Q: The target is a HigA family addiction module antitoxin from Faecalibaculum: MESSKTYIAFQPGYYLQEYIEDREISEEELAEKMNVSVQYIKDLINGDAPMTRETSVKLECALGLSSGYWLRLEKGYQKRLKLVREENELEKREKPQ

The starting binder is an antibody Fv: VH: EVQLVESGGGLVQPGGSLRLSCAASGFTSSIKMIHWVRQAPGKGLEWVGWIFLKRGKTDYADSVKGRFTISADTSKNTAYLQMNSLRAEDTAVYYCARIPIFIGYWGQGTLVTVSS VL: DIQMTQSPSSLSASVGDRVTITCRASQDLDFFIAWYQQKPGKAPKLLIYSIDYLSSGVPSRFSGSGSGTDFTLTISSLQPEDFATYYCQQTLTTPFTFGQGTKVEIK

Where do they meet?

A: The heavy chain covers target Met1, Ile8 and Phe10 and reaches helical residues including Gln17, Glu18 and Tyr19. The light chain lies against target Tyr69, Arg72 and Gly76, with a salt bridge from light Asp52 to Arg72. All structures and binding effects here are computed and would need experimental confirmation.

Numbering is sequential along each chain. Binder residues are labelled heavy or light; unlabelled ones are the target's. The template is the best design so far.

Q: I need a binder at least as good as the start. Does heavy Gly56→Asp with light Tyr53→Phe clear that bar?

A: Yes, and it is predicted to surpass it. Light Phe53, in CDR-L2, gives up the hydroxyl's hydrogen bond to the Tyr69 backbone but still rests against Tyr69 and Arg72, suggesting that bond is dispensable. Heavy position 56, in CDR-H2, has no lasting contact either way. The contacts don't explain the gain, and both mutations enter the template.

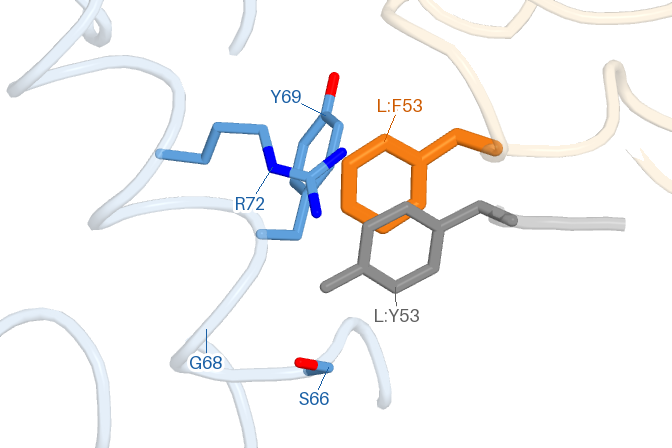
Light Tyr53→Phe, old side chain gray and new orange, with target Ser66, Gly68, Tyr69 and Arg72 in blue. In every panel, a dashed line is a polar contact in that particular model; the text counts only contacts that most of the models share.

Q: What is the expected affinity change for light Phe53→Tyr with light Thr94→Tyr?

A: None to speak of is predicted. Light Tyr53 regains its bond to Tyr69. In CDR-L3, light Tyr94 trades a backbone bond with Thr6 for bonds to the Ser4 and Lys5 backbones and lies along Lys5, Thr6 and Tyr7. The added contacts bring no evident advantage, so the template stays.

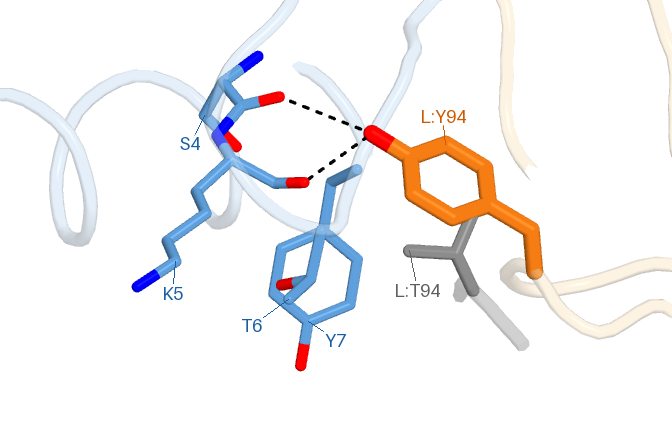
Light Thr94→Tyr with target Ser4, Lys5, Thr6 and Tyr7.

Q: Tell me whether heavy Pro100→Glu with heavy Phe102→Glu affects binding.

A: It doesn't appear to in the predictions. In CDR-H3, heavy Glu102 loses the ring's contacts with Tyr19 and Tyr69, while heavy position 100 remains unengaged. The contacts don't show why that loss is tolerated. Neither mutation is kept.

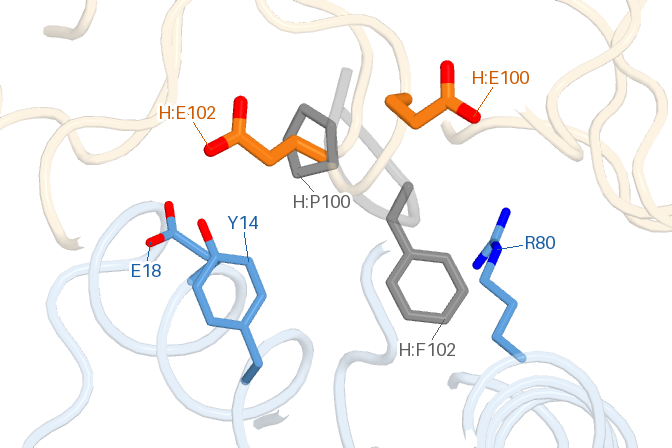
Heavy Phe102→Glu and Pro100→Glu, old binder overlaid on the new pose, with target Tyr14, Glu18 and Arg80.

Q: Do heavy Arg98→Pro, heavy Pro100→Ser and light Phe31→Arg make the binder stickier?

A: No, less sticky, as modelled. Heavy Pro98 forfeits CDR-H3's salt bridge to Glu18, although heavy Ser100 hydrogen-bonds there. In CDR-L1, light Arg31 replaces a ring lying against Arg72 and Lys75 with a positive charge beside Arg72, and the light Asp52 salt bridge disappears. Repulsion and lost charge pairing may both contribute.

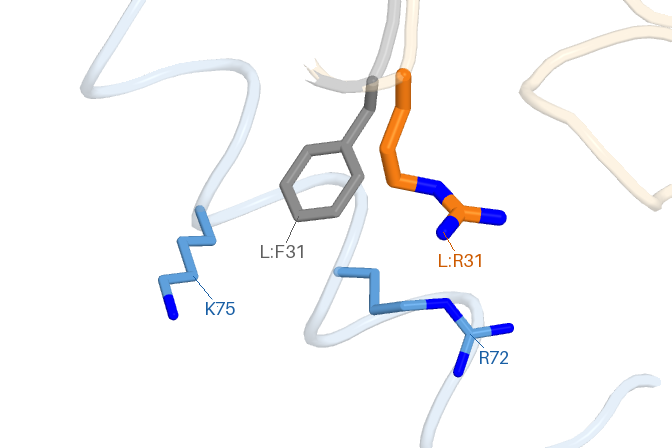
Light Phe31→Arg with target Arg72 and Lys75.

Q: Would a variant with heavy Lys32→Arg, heavy Phe102→Ser and light Phe53→Ser outcompete the template?

A: No, it would be expected to lose. Heavy Arg32, in CDR-H1, exchanges a hydrogen bond to Gln17 for a salt bridge to Glu21. The serines, however, only graze the target where the rings covered Tyr19, Tyr69 and Arg72. That lost packing plausibly outweighs the bridge.

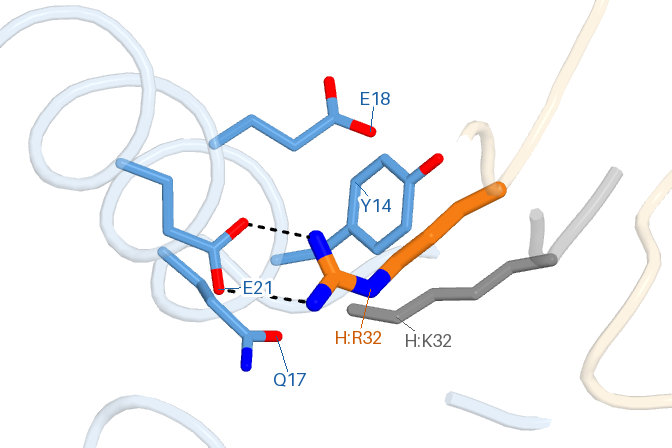
Heavy Lys32→Arg with target Tyr14, Gln17, Glu18 and Glu21.

Q: Does light Phe31→Thr with light Thr94→Arg at least match the template?

A: No, it is predicted to fall short. Light Thr31 leaves Lys75 and hardly reaches Arg72. Light Arg94 adds bonds to the Ser4 and Lys5 backbones, but contacts elsewhere with Ile8, Tyr14 and Lys79 go. Either mutation could be responsible.

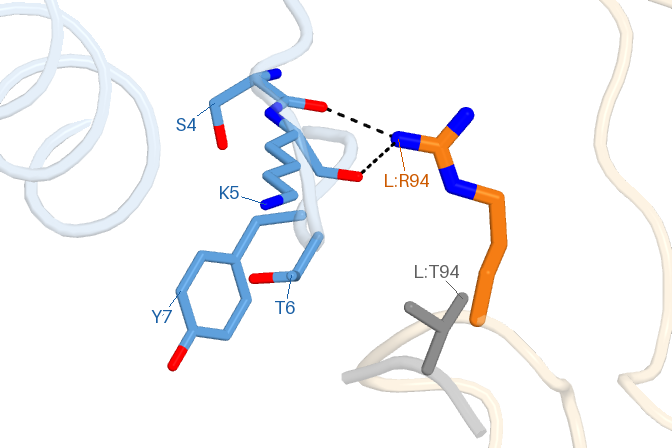
Light Thr94→Arg with target Ser4, Lys5, Thr6 and Tyr7.

Q: How should affinity change with heavy Lys32→Arg, Lys57→Glu and Ile101→Gly?

A: A decrease is predicted. Here heavy Arg32 finds no stable partner, losing lysine's contacts with Tyr14 and Gln17. Heavy Glu57, in CDR-H2, brushes Ser3 much as lysine does. Heavy Gly101 gives up packing against Tyr15 and may loosen CDR-H3.

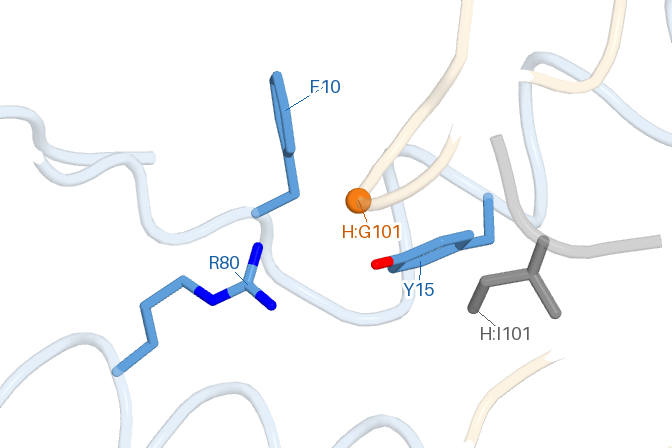
Heavy Ile101→Gly, old binder overlaid on the new pose, with target Phe10, Tyr15 and Arg80.

Q: Tell me whether heavy Ile31→Lys, Lys32→Arg and Phe102→Pro affect binding.

A: They seem to: predicted binding improves greatly. Heavy position 31, previously unengaged, bonds through its backbone to Tyr14. Heavy Arg32 drops the Gln17 bond, lies against Tyr14 and Glu18, and pairs with Glu21, a natural fit for this acidic helix. Heavy Pro102 keeps the Tyr19 and Tyr69 contacts and adds Leu65, perhaps while stiffening the loop. All three join the template, with no way to divide the credit.

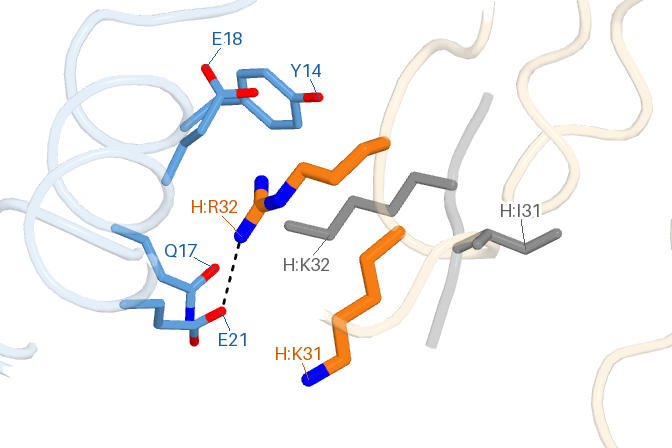
Heavy Lys32→Arg and Ile31→Lys with target Tyr14, Gln17, Glu18 and Glu21.

Q: Does heavy Arg32→Asn with light Leu92→Tyr make it stickier?

A: No, it is computed to be less sticky. Short, neutral heavy Asn32 loses the Glu21 bridge and only skims Tyr14 and Glu18. Light Tyr92, in CDR-L3, contacts Arg80 instead of Tyr7. The missing bridge is a likely contributor.

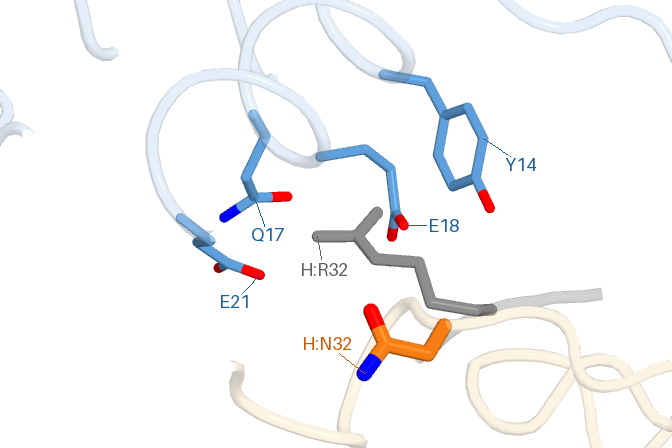
Heavy Arg32→Asn with target Tyr14, Gln17, Glu18 and Glu21.

Q: Would heavy Pro102→Leu with light Phe31→Ile outcompete the template?

A: No, the predictions suggest it would lose. Heavy Leu102 retains Leu65 and Tyr69 but loses Tyr19. Light Ile31 leaves Arg72 and Gly76 for Lys79, and light Ser50 loses a bond to Arg72. Both replacements are hydrophobic, so shape may be the issue.

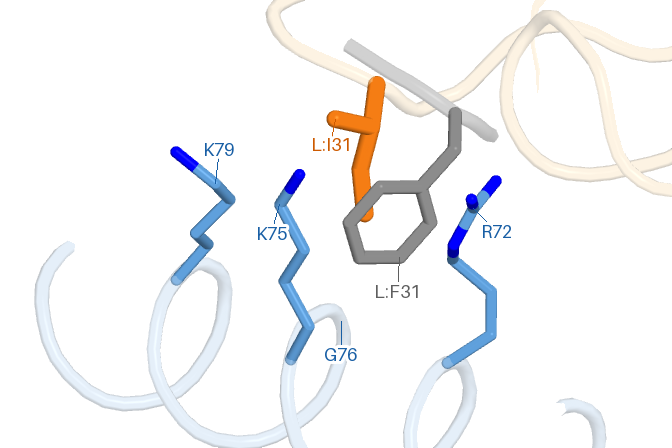
Light Phe31→Ile with target Arg72, Lys75, Gly76 and Lys79.

Q: Is a variant with heavy Lys31→Thr and Arg32→Glu at least as good as the template?

A: No, its predicted binding falls far short. Heavy Thr31 loses the backbone bond to Tyr14. Heavy Glu32 still touches Tyr14 but cannot pair with Glu21, and the bridge from heavy Arg98 to Asp22 also goes. A negative charge probably suits this spot beside Glu18 and Glu21 poorly.

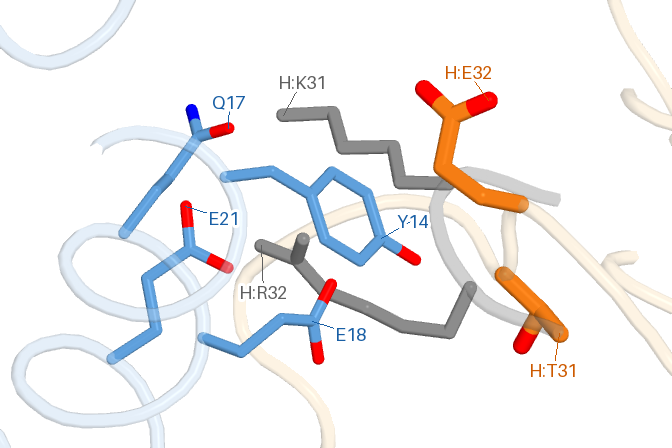
Heavy Arg32→Glu and Lys31→Thr with target Tyr14, Gln17, Glu18 and Glu21.

Q: What affinity change is expected for light Ser50→Val with light Phe53→Tyr?

A: A large computed decrease. In CDR-L2, light Val50 keeps its backbone bond to Arg72 and touches Tyr69, but lacks serine's side-chain bond to Arg72. Light Tyr53 holds only Tyr69, losing Ser66, Gly68 and Arg72. The binder also shifts, suggesting this patch cannot comfortably take the combined bulk.

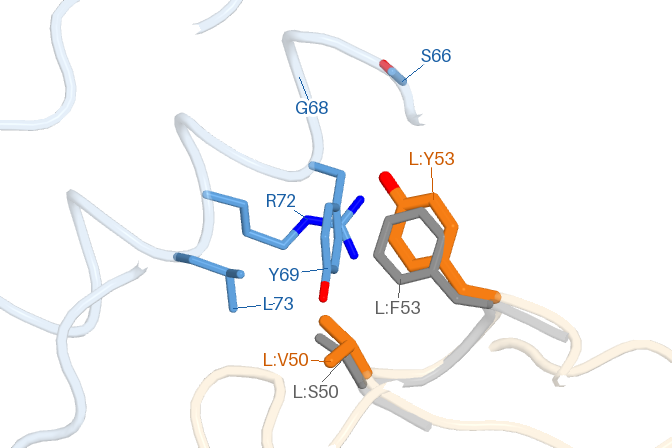
Light Phe53→Tyr and Ser50→Val, old binder overlaid on the new pose, with target Ser66, Gly68, Tyr69, Arg72 and Leu73.

Q: Do heavy Lys31→Met, heavy Ile101→Tyr and light Phe32→Asp affect binding?

A: They seem to: modelled binding weakens. Heavy Tyr101 hydrogen-bonds to Asp22 and the Glu18 and Tyr19 backbones, where isoleucine makes only glancing contact. But heavy Met31 loses the Tyr14 bond, and light Asp32, in CDR-L1, loses the ring's packing against Gly76 and Arg80. Those losses apparently dominate.

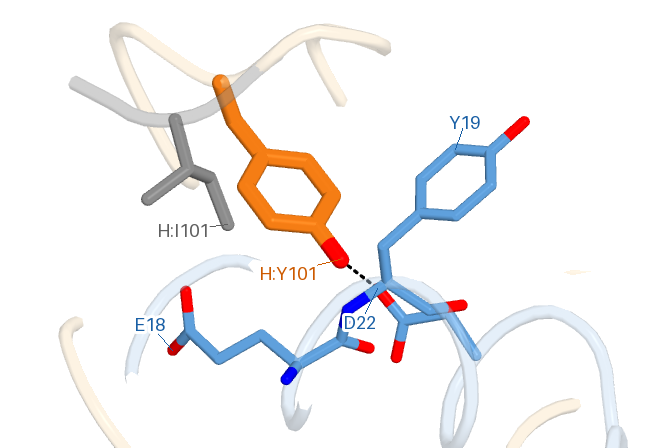
Heavy Ile101→Tyr with target Glu18, Tyr19 and Asp22.

Q: Is the binder stickier with heavy Phe52→Met, heavy Lys57→Tyr and light Asp52→Glu?

A: No, far less sticky, by prediction. Heavy Met52, in CDR-H2, keeps Met1, Ile8 and Phe10 but loses Tyr14. Heavy Tyr57 adds contact with Ile8, and light Glu52 still pairs with Arg72. These modest changes hardly explain so large a drop, though other light-chain contacts with Thr6, Tyr7 and Arg72 also disappear.

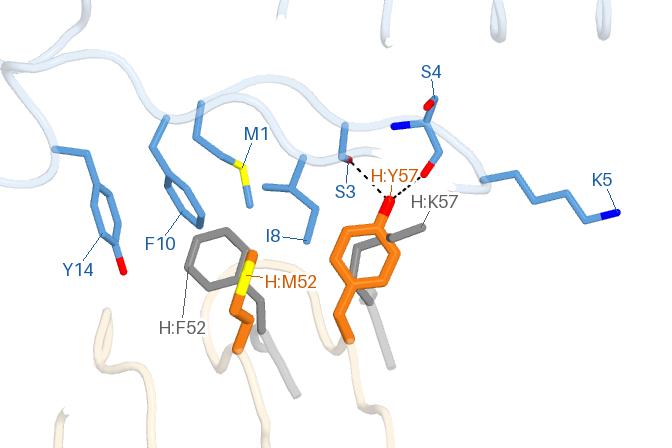
Heavy Phe52→Met and Lys57→Tyr with target Met1, Ser3, Ser4, Lys5, Ile8, Phe10 and Tyr14.

Q: Would heavy Met33→Glu, heavy Phe52→Gly and light Phe53→Tyr together outcompete the template?

A: No, that variant is expected to lose heavily. Heavy Glu33, in CDR-H1, trades Phe10 packing for a bond to Tyr14 and brings a like charge near Glu18. Heavy Gly52 abandons Met1, Ile8, Phe10 and Tyr14. Light Tyr53 bonds to the Tyr69 backbone but leaves Ser66 and Gly68. Uncovering the hydrophobic patch around Phe10 is probably costly.

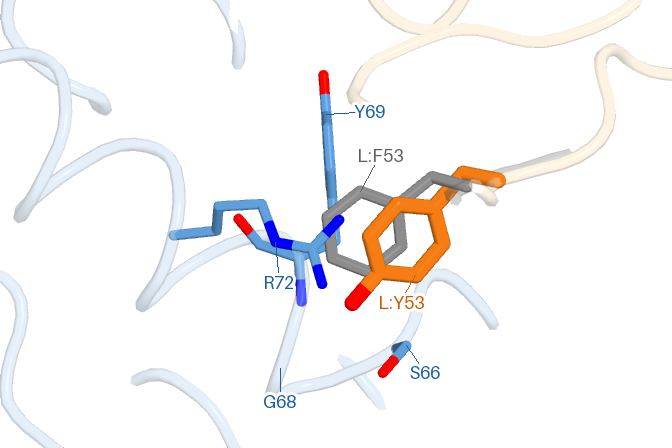
Light Phe53→Tyr with target Ser66, Gly68, Tyr69 and Arg72.

Q: Does light Phe31→Thr with light Pro95→Val meet the template's standard?

A: Yes, and its predicted binding surpasses it. Light Thr31 retains Arg72 while losing Lys75 and Gly76. Light position 95 has no lasting contact before or after, but replacing proline may let CDR-L3 settle differently: light Thr93 now rests against Thr6. Both mutations are kept. The same threonine appears in an earlier, losing variant, so its context seems to matter.

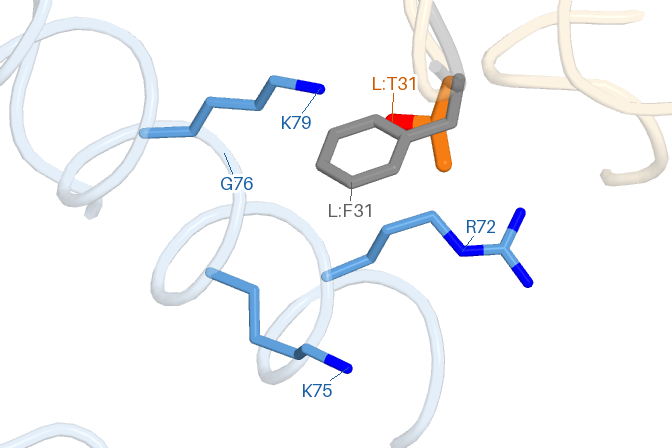
Light Phe31→Thr with target Arg72, Lys75, Gly76 and Lys79.

Q: What is the expected affinity change for heavy Lys57→Glu, heavy Ile103→Arg and light Leu92→Phe?

A: Essentially none, as computed. Light Phe92 keeps Tyr7 and adds Arg80 and Leu83. However, heavy Glu57 largely releases Met1 and Ser3, and heavy Arg103, in CDR-H3, puts a positive charge near Arg23, which isoleucine merely brushes. Gains and losses may cancel, and the template stays.

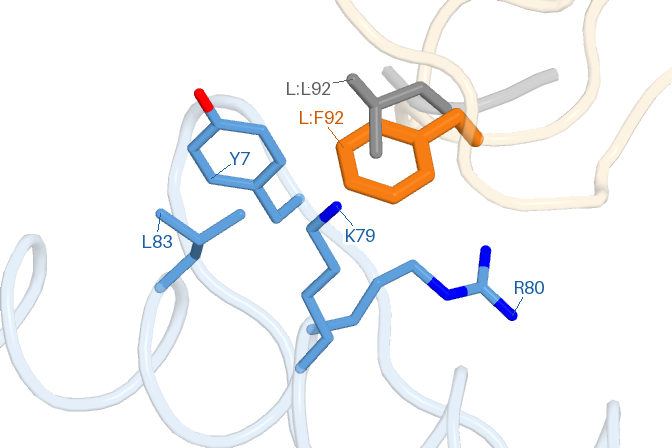
Light Leu92→Phe with target Tyr7, Lys79, Arg80 and Leu83.

Q: Tell me whether heavy Phe52→Ile with heavy Pro102→Val affects binding.

A: It seems to: predicted binding weakens. Heavy Ile52 loses Tyr14 and scarcely reaches Met1 and Phe10, while heavy Val102 keeps Tyr69 but loses Leu65. These branched side chains seem to fit less well than the rings they replace.

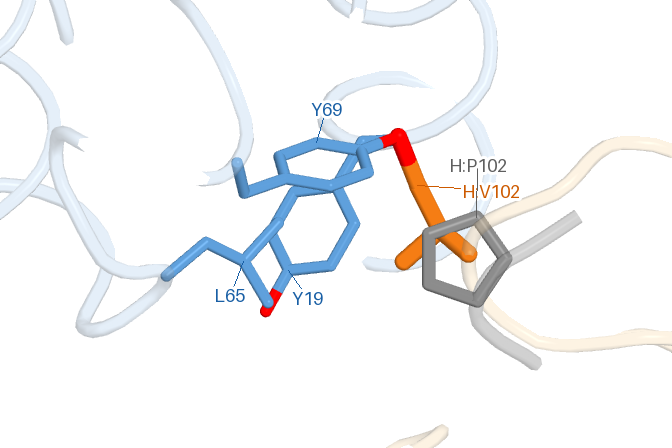
Heavy Pro102→Val with target Tyr19, Leu65 and Tyr69.

Q: Which design is best overall?

A: The template carrying heavy Ile31→Lys, Lys32→Arg, Gly56→Asp and Phe102→Pro, plus light Phe31→Thr, Tyr53→Phe and Pro95→Val. It is predicted to bind far better than the start, with a confidently modelled interface.

Its sequence is: VH: EVQLVESGGGLVQPGGSLRLSCAASGFTSSKRMIHWVRQAPGKGLEWVGWIFLKRDKTDYADSVKGRFTISADTSKNTAYLQMNSLRAEDTAVYYCARIPIPIGYWGQGTLVTVSS VL: DIQMTQSPSSLSASVGDRVTITCRASQDLDTFIAWYQQKPGKAPKLLIYSIDFLSSGVPSRFSGSGSGTDFTLTISSLQPEDFATYYCQQTLTTVFTFGQGTKVEIK

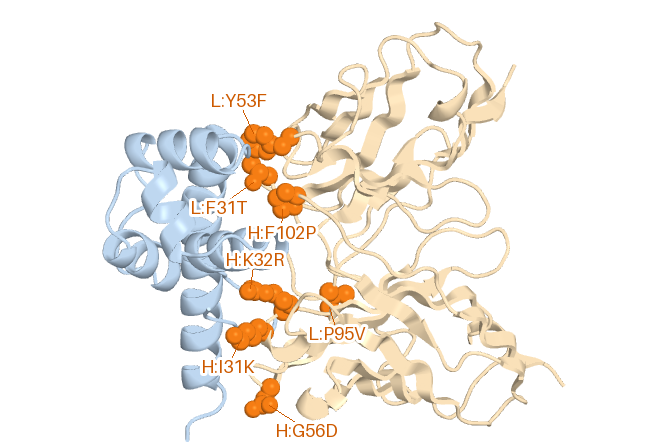
The final complex, target pale blue and binder pale orange, with side chains that differ from the start as orange spheres.

Q: What does this target want from a binder?

A: The mutations come in groups, so single-position preferences are inferences. The predictions favor long, positive side chains facing the acidic helix: heavy Arg32 at Glu21, and heavy Arg98 at Glu18 and Asp22. They favor hydrophobic cover around Phe10 from heavy Met33 and aromatic heavy Phe52, with compact heavy Pro102 against Leu65 and Tyr69.

Around Arg72, they favor small, polar light Ser50, acidic light Asp52 and a ring at light position 53, preferably phenylalanine. Light Phe32 covers Gly76 and Arg80, while light Leu92, Thr93 and Thr94 hold the loop around Thr6 and Tyr7.

They disfavor acidic residues at heavy positions 32 and 33, a positive charge beside Arg72, and removing the rings at heavy position 52 or light positions 32 and 53. Extra hydrogen bonds alone don't reliably improve predicted binding, especially when packing or a salt bridge is lost alongside them.